The target is a CFEM domain-containing protein from leotiomyceta fungi, and the sequence used may be just one domain of it.

Target sequence: MKFSTTMIAIAAAGLASAQLPNVPRCSINCFVSALTSDGCSQLLDFKCHCQKPELVTTITPCVEAACGYNDRVSVSNIVVAQCSSAGHPIDIPPVATKA

The binder is a nanobody of 126 residues, starting from: QVQLQESGGGLVMTGGSLRLSCAVSGRSGRPVYMAWFRQAPGKEREFVSGMRLSGDRTYSADSVKDRFTISRDKTKNTVYLQMNSLKPEDTAVYYCAALVIRPGDNSGWGVLTLYWGQGTQVTVSS

Co-folded model of the target and the binder:
Amino acid sequence: MKFSTTMIAIAAAGLASAQLPNVPRCSINCFVSALTSDGCSQLLDFKCHCQKPELVTTITPCVEAACGYNDRVSVSNIVVAQCSSAGHPIDIPPVATKA
Amino acid sequence: QVQLQESGGGLVMTGGSLRLSCAVSGRSGRPVYMAWFRQAPGKEREFVSGMRLSGDRTYSADSVKDRFTISRDKTKNTVYLQMNSLKPEDTAVYYCAALVIRPGDNSGWGVLTLYWGQGTQVTVSS
Repeated sequence: MKFSTTMIAIAAAGLASAQLPNVPRCSINCFVSALTSDGCSQLLDFKCHCQKPELVTTITPCVEAACGYNDRVSVSNIVVAQCSSAGHPIDIPPVATKA
Repeated sequence: QVQLQESGGGLVMTGGSLRLSCAVSGRSGRPVYMAWFRQAPGKEREFVSGMRLSGDRTYSADSVKDRFTISRDKTKNTVYLQMNSLKPEDTAVYYCAALVIRPGDNSGWGVLTLYWGQGTQVTVSS
């Protein structure tokens, strides 16, 4: 006669199951927007995301508005590497140099 | 550490309504997106509805978008799923998920981490 539901007693709740690579904080909303609105059913499934044109078309103007040059280069490199690792390499135009 | 606790599940008749709640607690990061997923017996876990917490933009699967509404209470760090016009096909375990921004390795950087709750059962009977 124990009311030991596994809900609260064992602190296994809230397990982290995946994460993005470390990214510039200025780009966080850009990633959230691109990853949550492109129709992929898994939030961090880059096999799906890298096949959607929304990944680049959403992130690029967003980071241009929110990030400086070095951070925009970092975001571009991160996305290219992530998609290459997922088996769906993509091309992103070079980040414009503005001085 | 982030913990997600779902509540509000139960048994309801076809055509009825339920409201699920997901409370976020105990953490060293800030949630930026919260969503509901569900898993029916013998099926894969599927997206139901989600919300960006910056600007409150919402998204829903086509199968539920006219019946389910996601919302939140900014003062309680809690997200809700209002489920109306329930059908037997909605029977599933419903999971809350959160994307949380945590400090990164460098100043000015961060990591998005996905966390899951334990789930709450919803059963819709004929």

The site combines an extended stretch of the target from Leu15 to Pro24, a helix from Arg25 to Ser33, and a loop carrying Thr36, Leu43 and Leu44. The nanobody's CDR3 runs along the extended stretch, making backbone hydrogen bonds, while CDR1, CDR2 and the framework face the helix and loop. Numbering is sequential along each chain and follows no antibody scheme.

Every effect described rests on how a structure prediction model judges the interface, so structures and outcomes alike are computed, not measured. Each design is compared with the baseline, the best design up to that point.

## Design 1: positions 33, 112 and 115

What happens if the binder takes three swaps, tyrosine 33 to serine, leucine 112 to proline and tyrosine 115 to phenylalanine? Tyr33 rests on target Thr36 and Leu43, and Tyr115 on Ala16. Leu112 touches target Leu20, Ile28 and Val32 and shares a backbone hydrogen bond with Leu20.

Prediction: The calculation strongly disfavors the trio and finds no reliable pose. Proline lacks a backbone NH and may disrupt the strand pairing, although the swaps cannot be judged separately.

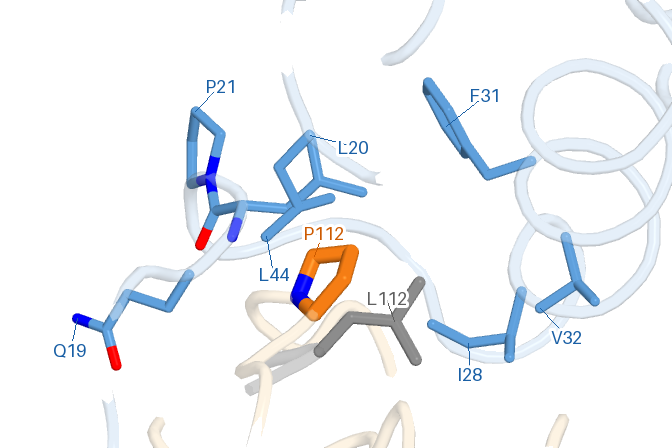
Leucine 112 to proline, overlaid on the baseline pose near target Leu20, Ile28 and Val32, with the old side chain gray, the new one orange and the target blue. Each close-up shows one of several predicted models, with close polar atoms joined by dashes; only those that persist from model to model count as bonds in the text.

## Design 2: positions 99, 110 and 111

How does CDR3 respond to leucine 99 to aspartate, glycine 110 to arginine and valine 111 to leucine? Leu99 contacts target Leu44, Gly110 pairs with the backbone of Val23, and Val111 lies against Gln19 and Asn22.

Prediction: Predicted affinity decreases sharply, and the binder's placement becomes uncertain. A charge at 99, against a target leucine, is one plausible cause.

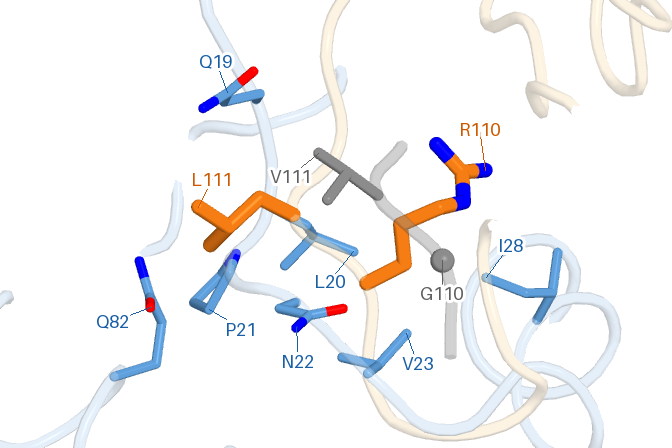
Glycine 110 to arginine and valine 111 to leucine, overlaid on the baseline pose beside target Gln19, Asn22 and Val23.

## Design 3: position 114

What about leucine 114 to glutamate? This CDR3 leucine sits against target Leu43 and Leu44, and its backbone bonds to Ala18.

Prediction: The swap is strongly favored by the calculation and enters the baseline. Glu114 still touches both leucines, but also hydrogen bonds to their backbone and adds a backbone bond to target Ser17. Binder Tyr33 and Arg45 gain bonds to the backbone of target Thr36 and Ser41. The carboxylate probably accepts bonds from the loop's NH groups, a polar opportunity that leucine cannot use.

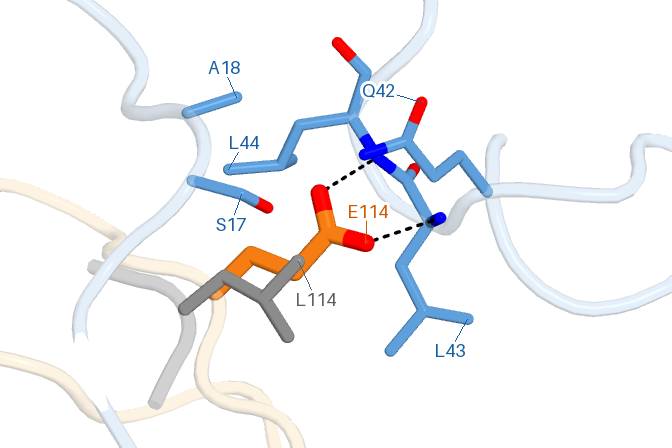
Leucine 114 to glutamate, with target Ser17, Ala18, Leu43 and Leu44.

## Design 4: positions 99, 110 and 111

What follows from leucine 99 to glutamine, glycine 110 to aspartate and valine 111 to isoleucine? Leu99 now touches target Leu43 and Leu44, Gly110 bonds to the Val23 backbone, and Val111 meets Gln19 and Asn22.

Prediction: The combination is computed to be highly unfavorable. Asp110 forms a salt bridge with target Arg25 and Ile111 keeps valine's contacts, but Gln99 loses Leu44. Poorer nonpolar packing may outweigh the new charge pair, though no swap is isolated.

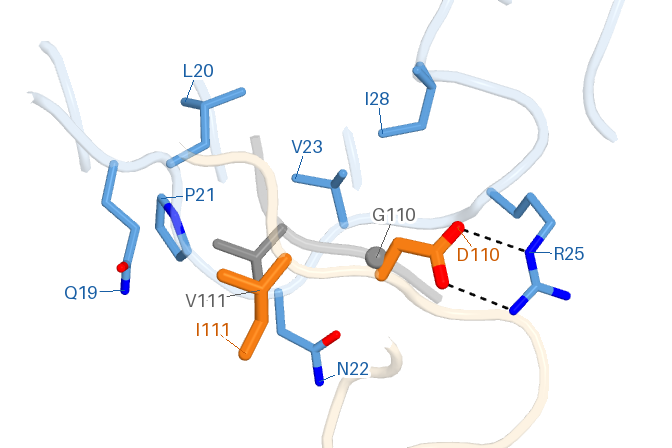
Glycine 110 to aspartate and valine 111 to isoleucine, near target Gln19, Asn22 and Arg25.

## Design 5: position 114

What does glutamate 114 to isoleucine do? Glu114 bonds to the backbone of target Ser17, Ala18, Leu43 and Leu44, and lies against both leucines.

Prediction: There is a large decrease in predicted affinity. Ile114 still touches the leucines but makes none of those hydrogen bonds, suggesting that nonpolar contact alone is a poor substitute.

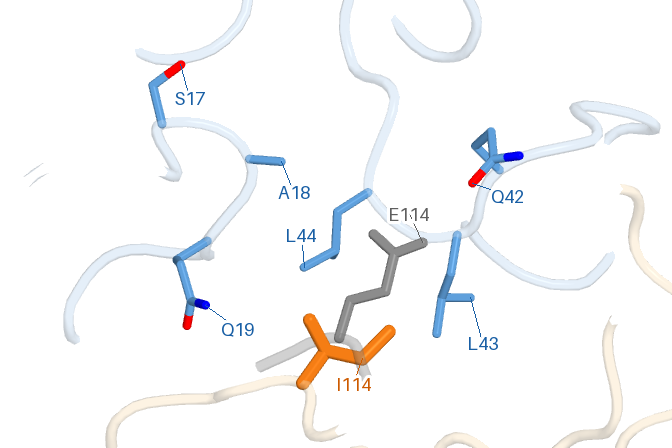
Glutamate 114 to isoleucine, between target Ala18 and the Leu43 and Leu44 pair.

## Design 6: position 114

And glutamate 114 to asparagine? The glutamate links target Ser17 and Ala18 to the loop at Leu43 and Leu44.

Prediction: This swap is disfavored by the calculation. Asn114 keeps the Ala18 bond and the leucine contacts, but loses the bonds to Ser17 and the loop. Shorter and neutral, it probably cannot engage the loop backbone as glutamate does.

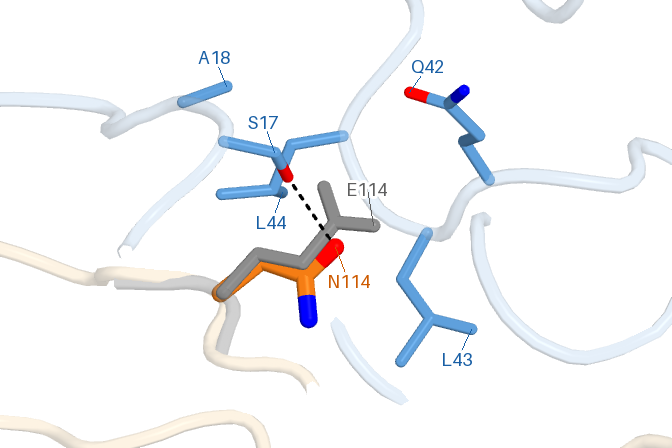
Glutamate 114 to asparagine, with target Ser17, Ala18, Leu43 and Leu44.

## Design 7: position 33

In CDR1, what comes of tyrosine 33 to aspartate? The tyrosine covers target Val32, Thr36 and Leu43 and hydrogen bonds to the Thr36 backbone.

Prediction: Predicted affinity decreases greatly. Asp33 touches only Thr36, and binder Arg52 loses its bond to target Ser33. A negative charge beside this largely nonpolar patch is a likely cost.

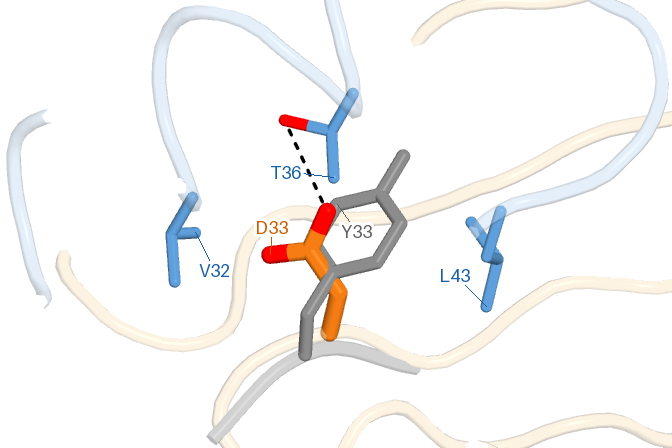
Tyrosine 33 to aspartate, facing target Val32, Thr36 and Leu43.

## Design 8: position 108

What is the effect of glycine 108 to asparagine? This CDR3 glycine shares a backbone hydrogen bond with target Arg25.

Prediction: The swap is computed to be favorable and is carried forward. Asn108 keeps the same bond, while binder Glu114 gains contact with target Ala18 and binder Tyr33 loses its bond to Thr36. These contacts do not clearly explain the gain.

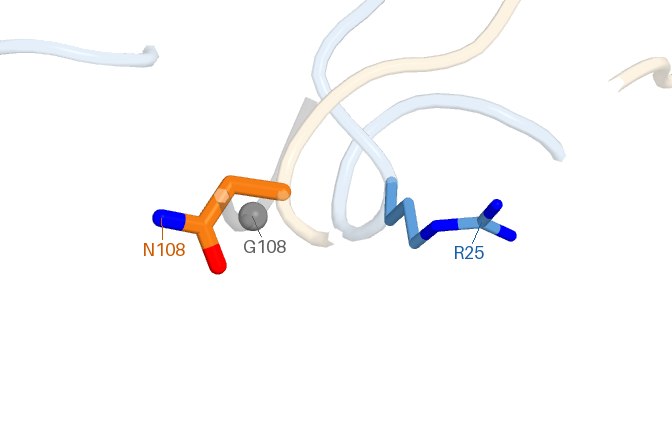
Glycine 108 to asparagine, beside target Arg25.

## Design 9: position 109

Next door, what about tryptophan 109 to leucine? The indole lies across target Asn22, Val23 and Pro24.

Prediction: Predicted affinity is essentially unchanged, and the baseline keeps tryptophan. Leu109 touches only Asn22, to which binder Asp105 gains hydrogen bonds. The large ring appears dispensable, perhaps because neighbors compensate.

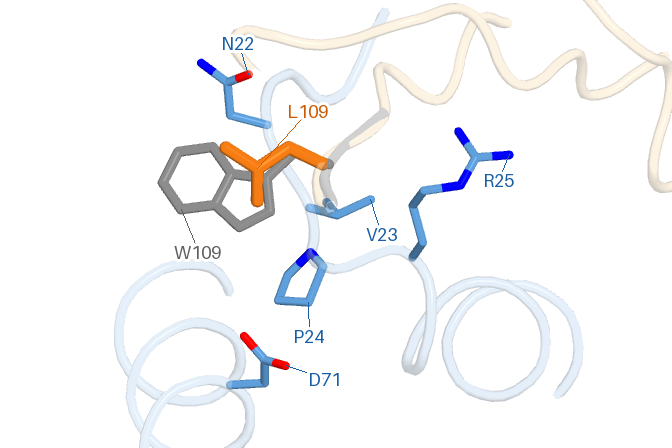
Tryptophan 109 to leucine, over target Asn22, Val23 and Pro24.

## Design 10: position 110

How does glycine 110 to arginine fare alone? Gly110 pairs with the backbone of target Asn22 and Val23.

Prediction: The calculation is about indifferent, so glycine stays. Arg110 preserves both bonds and reaches target Arg25 and Ile28, although it brings two positive charges close together. Added contact and repulsion may roughly cancel.

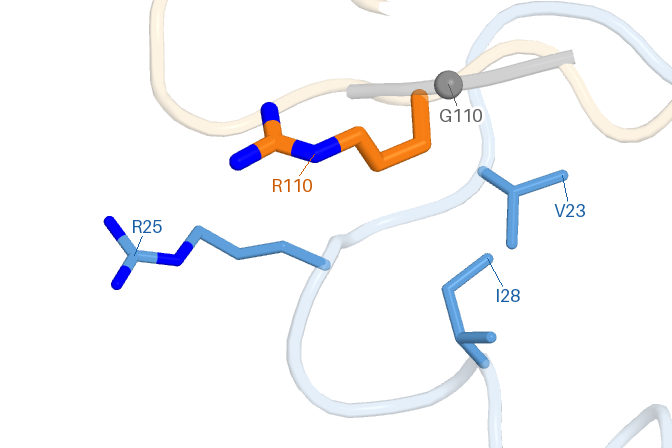
Glycine 110 to arginine, near target Val23, Arg25 and Ile28.

## Design 11: positions 110, 112 and 115

What if we combine glycine 110 to leucine, leucine 112 to tyrosine and tyrosine 115 to serine? Gly110 bonds to the backbone of target Asn22 and Val23, and Leu112 to that of Leu20. Tyr115 rests on target Leu15 and Ala16.

Prediction: The set is computed to be unfavorable. Leu110 reaches target Arg25 and Ile28, while Tyr112 fits among Leu20, Val23, Phe31 and Leu44 and bonds to the Ile28 backbone. Ser115, however, has no lasting contact, and binder Glu114 loses its bond to target Ser17. Loosening this end of the strand may outweigh the added packing, but any of the swaps could contribute.

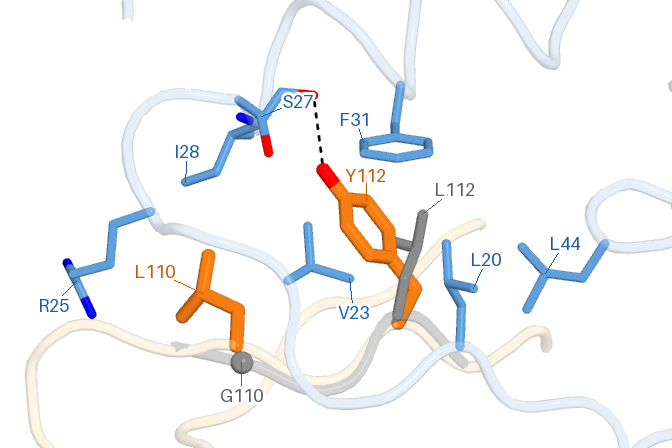
Leucine 112 to tyrosine and glycine 110 to leucine, among target Leu20, Arg25, Ile28 and Phe31.

## Design 12: position 111

What does valine 111 to threonine change? Val111 lies against target Gln19 and Pro21.

Prediction: The swap is computed to be roughly neutral and is not kept. Thr111 touches the same residues, probably because it shares valine's size and branched shape.

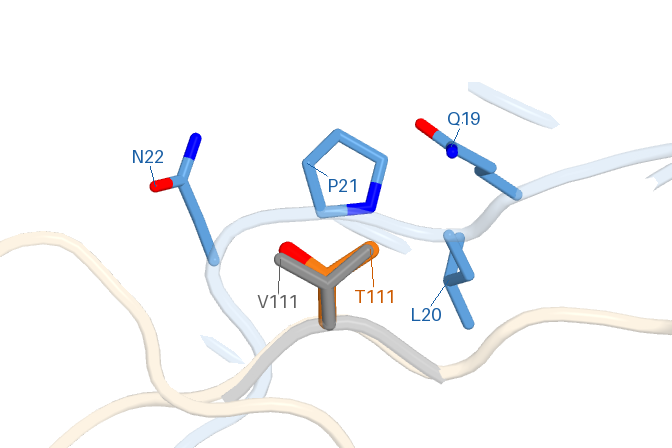
Valine 111 to threonine, beside target Gln19 and Pro21.

## Design 13: position 99

What happens with leucine 99 to asparagine alone? Leu99 nestles against target Leu43 and Leu44.

Prediction: Predicted affinity decreases steeply and the binder shifts. Asn99 loses Leu44, and binder Phe37 loses target Leu43. The leucine pair seems to need a nonpolar partner here, which also fits designs 2 and 4.

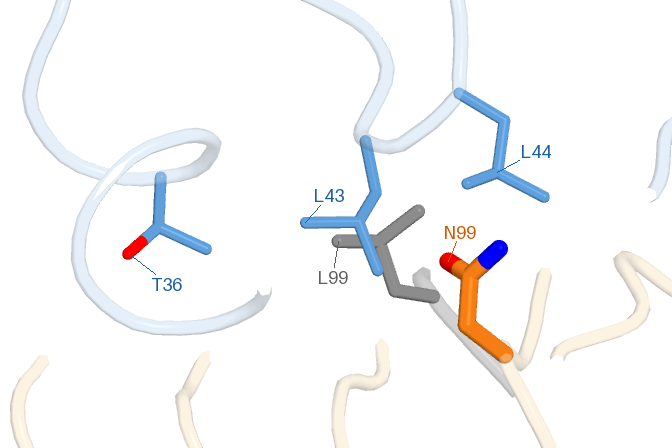
Leucine 99 to asparagine, with target Thr36, Leu43 and Leu44.

## Design 14: position 114

How about glutamate 114 to proline? Glu114 touches target Ala18, Leu43 and Leu44 and bonds to their backbone and that of Ser17.

Prediction: The calculation heavily disfavors proline, and the pose moves. Pro114 touches target Leu20 and Leu44 but forms no hydrogen bonds. With neither a backbone NH nor a carboxylate, it presumably releases both strand and loop.

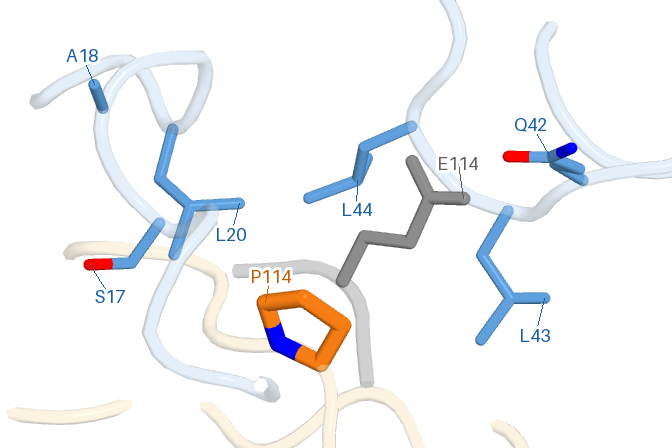
Glutamate 114 to proline, near target Ala18, Leu20, Leu43 and Leu44.

## Design 15: positions 100, 103 and 109

What results from valine 100 to isoleucine, proline 103 to phenylalanine and tryptophan 109 to threonine? Val100 has no consistent target contact, Pro103 only grazes target Arg25, and Trp109 covers Asn22, Val23 and Pro24.

Prediction: Predicted affinity increases, and all three swaps join the baseline. Phe103 settles against target Arg25 and Ile28, Thr109 keeps tryptophan's partners, and Ile100 stays clear of the target. Binder Thr113 gains a hydrogen bond to target Gln19. Aromatic packing on the helix is a plausible contributor, but the credit cannot be divided.

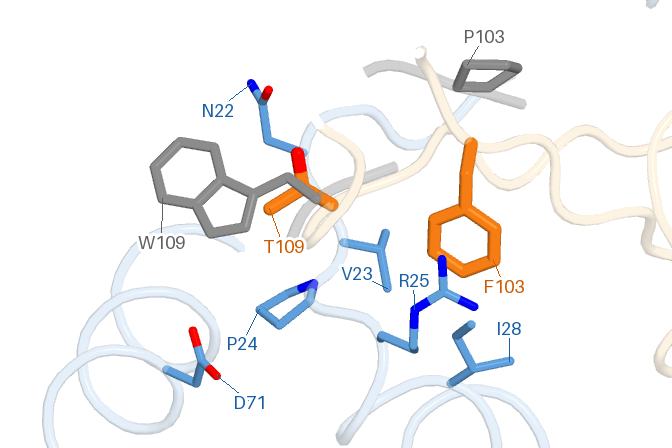
Tryptophan 109 to threonine and proline 103 to phenylalanine, with target Asn22, Pro24, Arg25 and Ile28.

## Design 16: position 114

What does glutamate 114 to tyrosine bring? Glu114 now touches target Gln42, Leu43 and Leu44, and bonds to the backbone of Ser17, Ala18 and both leucines.

Prediction: Tyrosine is computed to be very unfavorable. It keeps the packing, but of the hydrogen bonds only the one to Ala18 survives. The ring apparently cannot replace the carboxylate's hold on the loop.

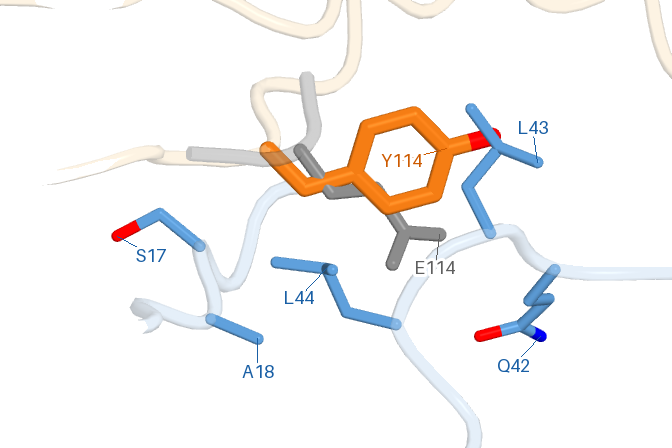
Glutamate 114 to tyrosine, against target Gln42, Leu43 and Leu44.

## Design 17: position 33

What about tyrosine 33 to serine alone? Tyr33 lies on target Val32, Thr36 and Leu43.

Prediction: Predicted affinity holds about level, and tyrosine remains. Ser33 gives up that packing but hydrogen bonds to target Thr36, while binder Ala35 and Phe47 gain contacts with the loop. This suggests that aspartate's penalty in design 7 owes more to charge than to the missing ring.

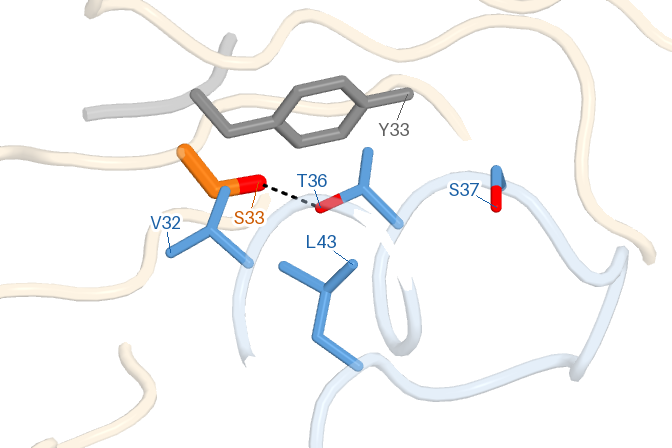
Tyrosine 33 to serine, facing target Val32, Thr36 and Leu43.

## Design 18: position 110

How does glycine 110 to glutamine compare? The glycine holds target Asn22 and Val23 through backbone hydrogen bonds.

Prediction: Glutamine is disfavored by the calculation and is not kept. It preserves those bonds and touches target Arg25 and Ile28, while binder Arg52 trades its bond to target Thr36 for one to Ser33. The contacts do not explain why glutamine costs something when arginine, on an earlier baseline, does not.

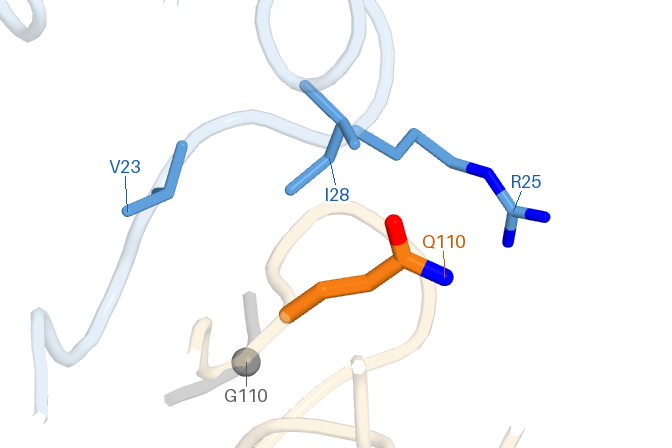
Glycine 110 to glutamine, near target Val23, Arg25 and Ile28.

## What this target wants

The best overall is design 15, strongly favored over the start and with a confidently predicted interface. It carries valine 100 to isoleucine, proline 103 to phenylalanine, glycine 108 to asparagine, tryptophan 109 to threonine and leucine 114 to glutamate.

Final sequence: QVQLQESGGGLVMTGGSLRLSCAVSGRSGRPVYMAWFRQAPGKEREFVSGMRLSGDRTYSADSVKDRFTISRDKTKNTVYLQMNSLKPEDTAVYYCAALIIRFGDNSNTGVLTEYWGQGTQVTVSS

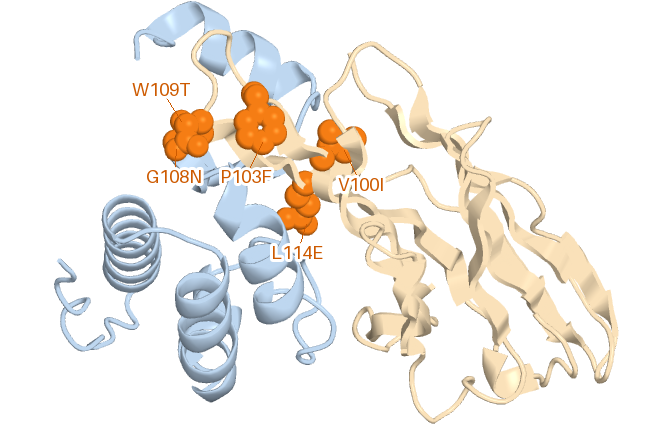
The whole final complex, with the target pale blue, the binder pale orange and side chains that differ from the start as orange spheres.

The predictions favor a CDR3 that pairs with the target's backbone through binder positions 108, 110, 112 and 114. Target Leu43 and Leu44 call for two kinds of partner: a nonpolar leucine at 99 for their side chains and a glutamate at 114 for their backbone. Asparagine is favored over glycine at 108, and Phe103 on the helix belongs to a favorable combination. There is latitude elsewhere: 109 needs no large ring, 111 takes valine or threonine, and 33 takes tyrosine or serine.

The calculations argue against polar residues at 99, aspartate at 33, proline in the paired strand and every alternative to glutamate tried at 114. At 110 they give no reason to replace glycine, since side chains there add contacts without a predicted gain.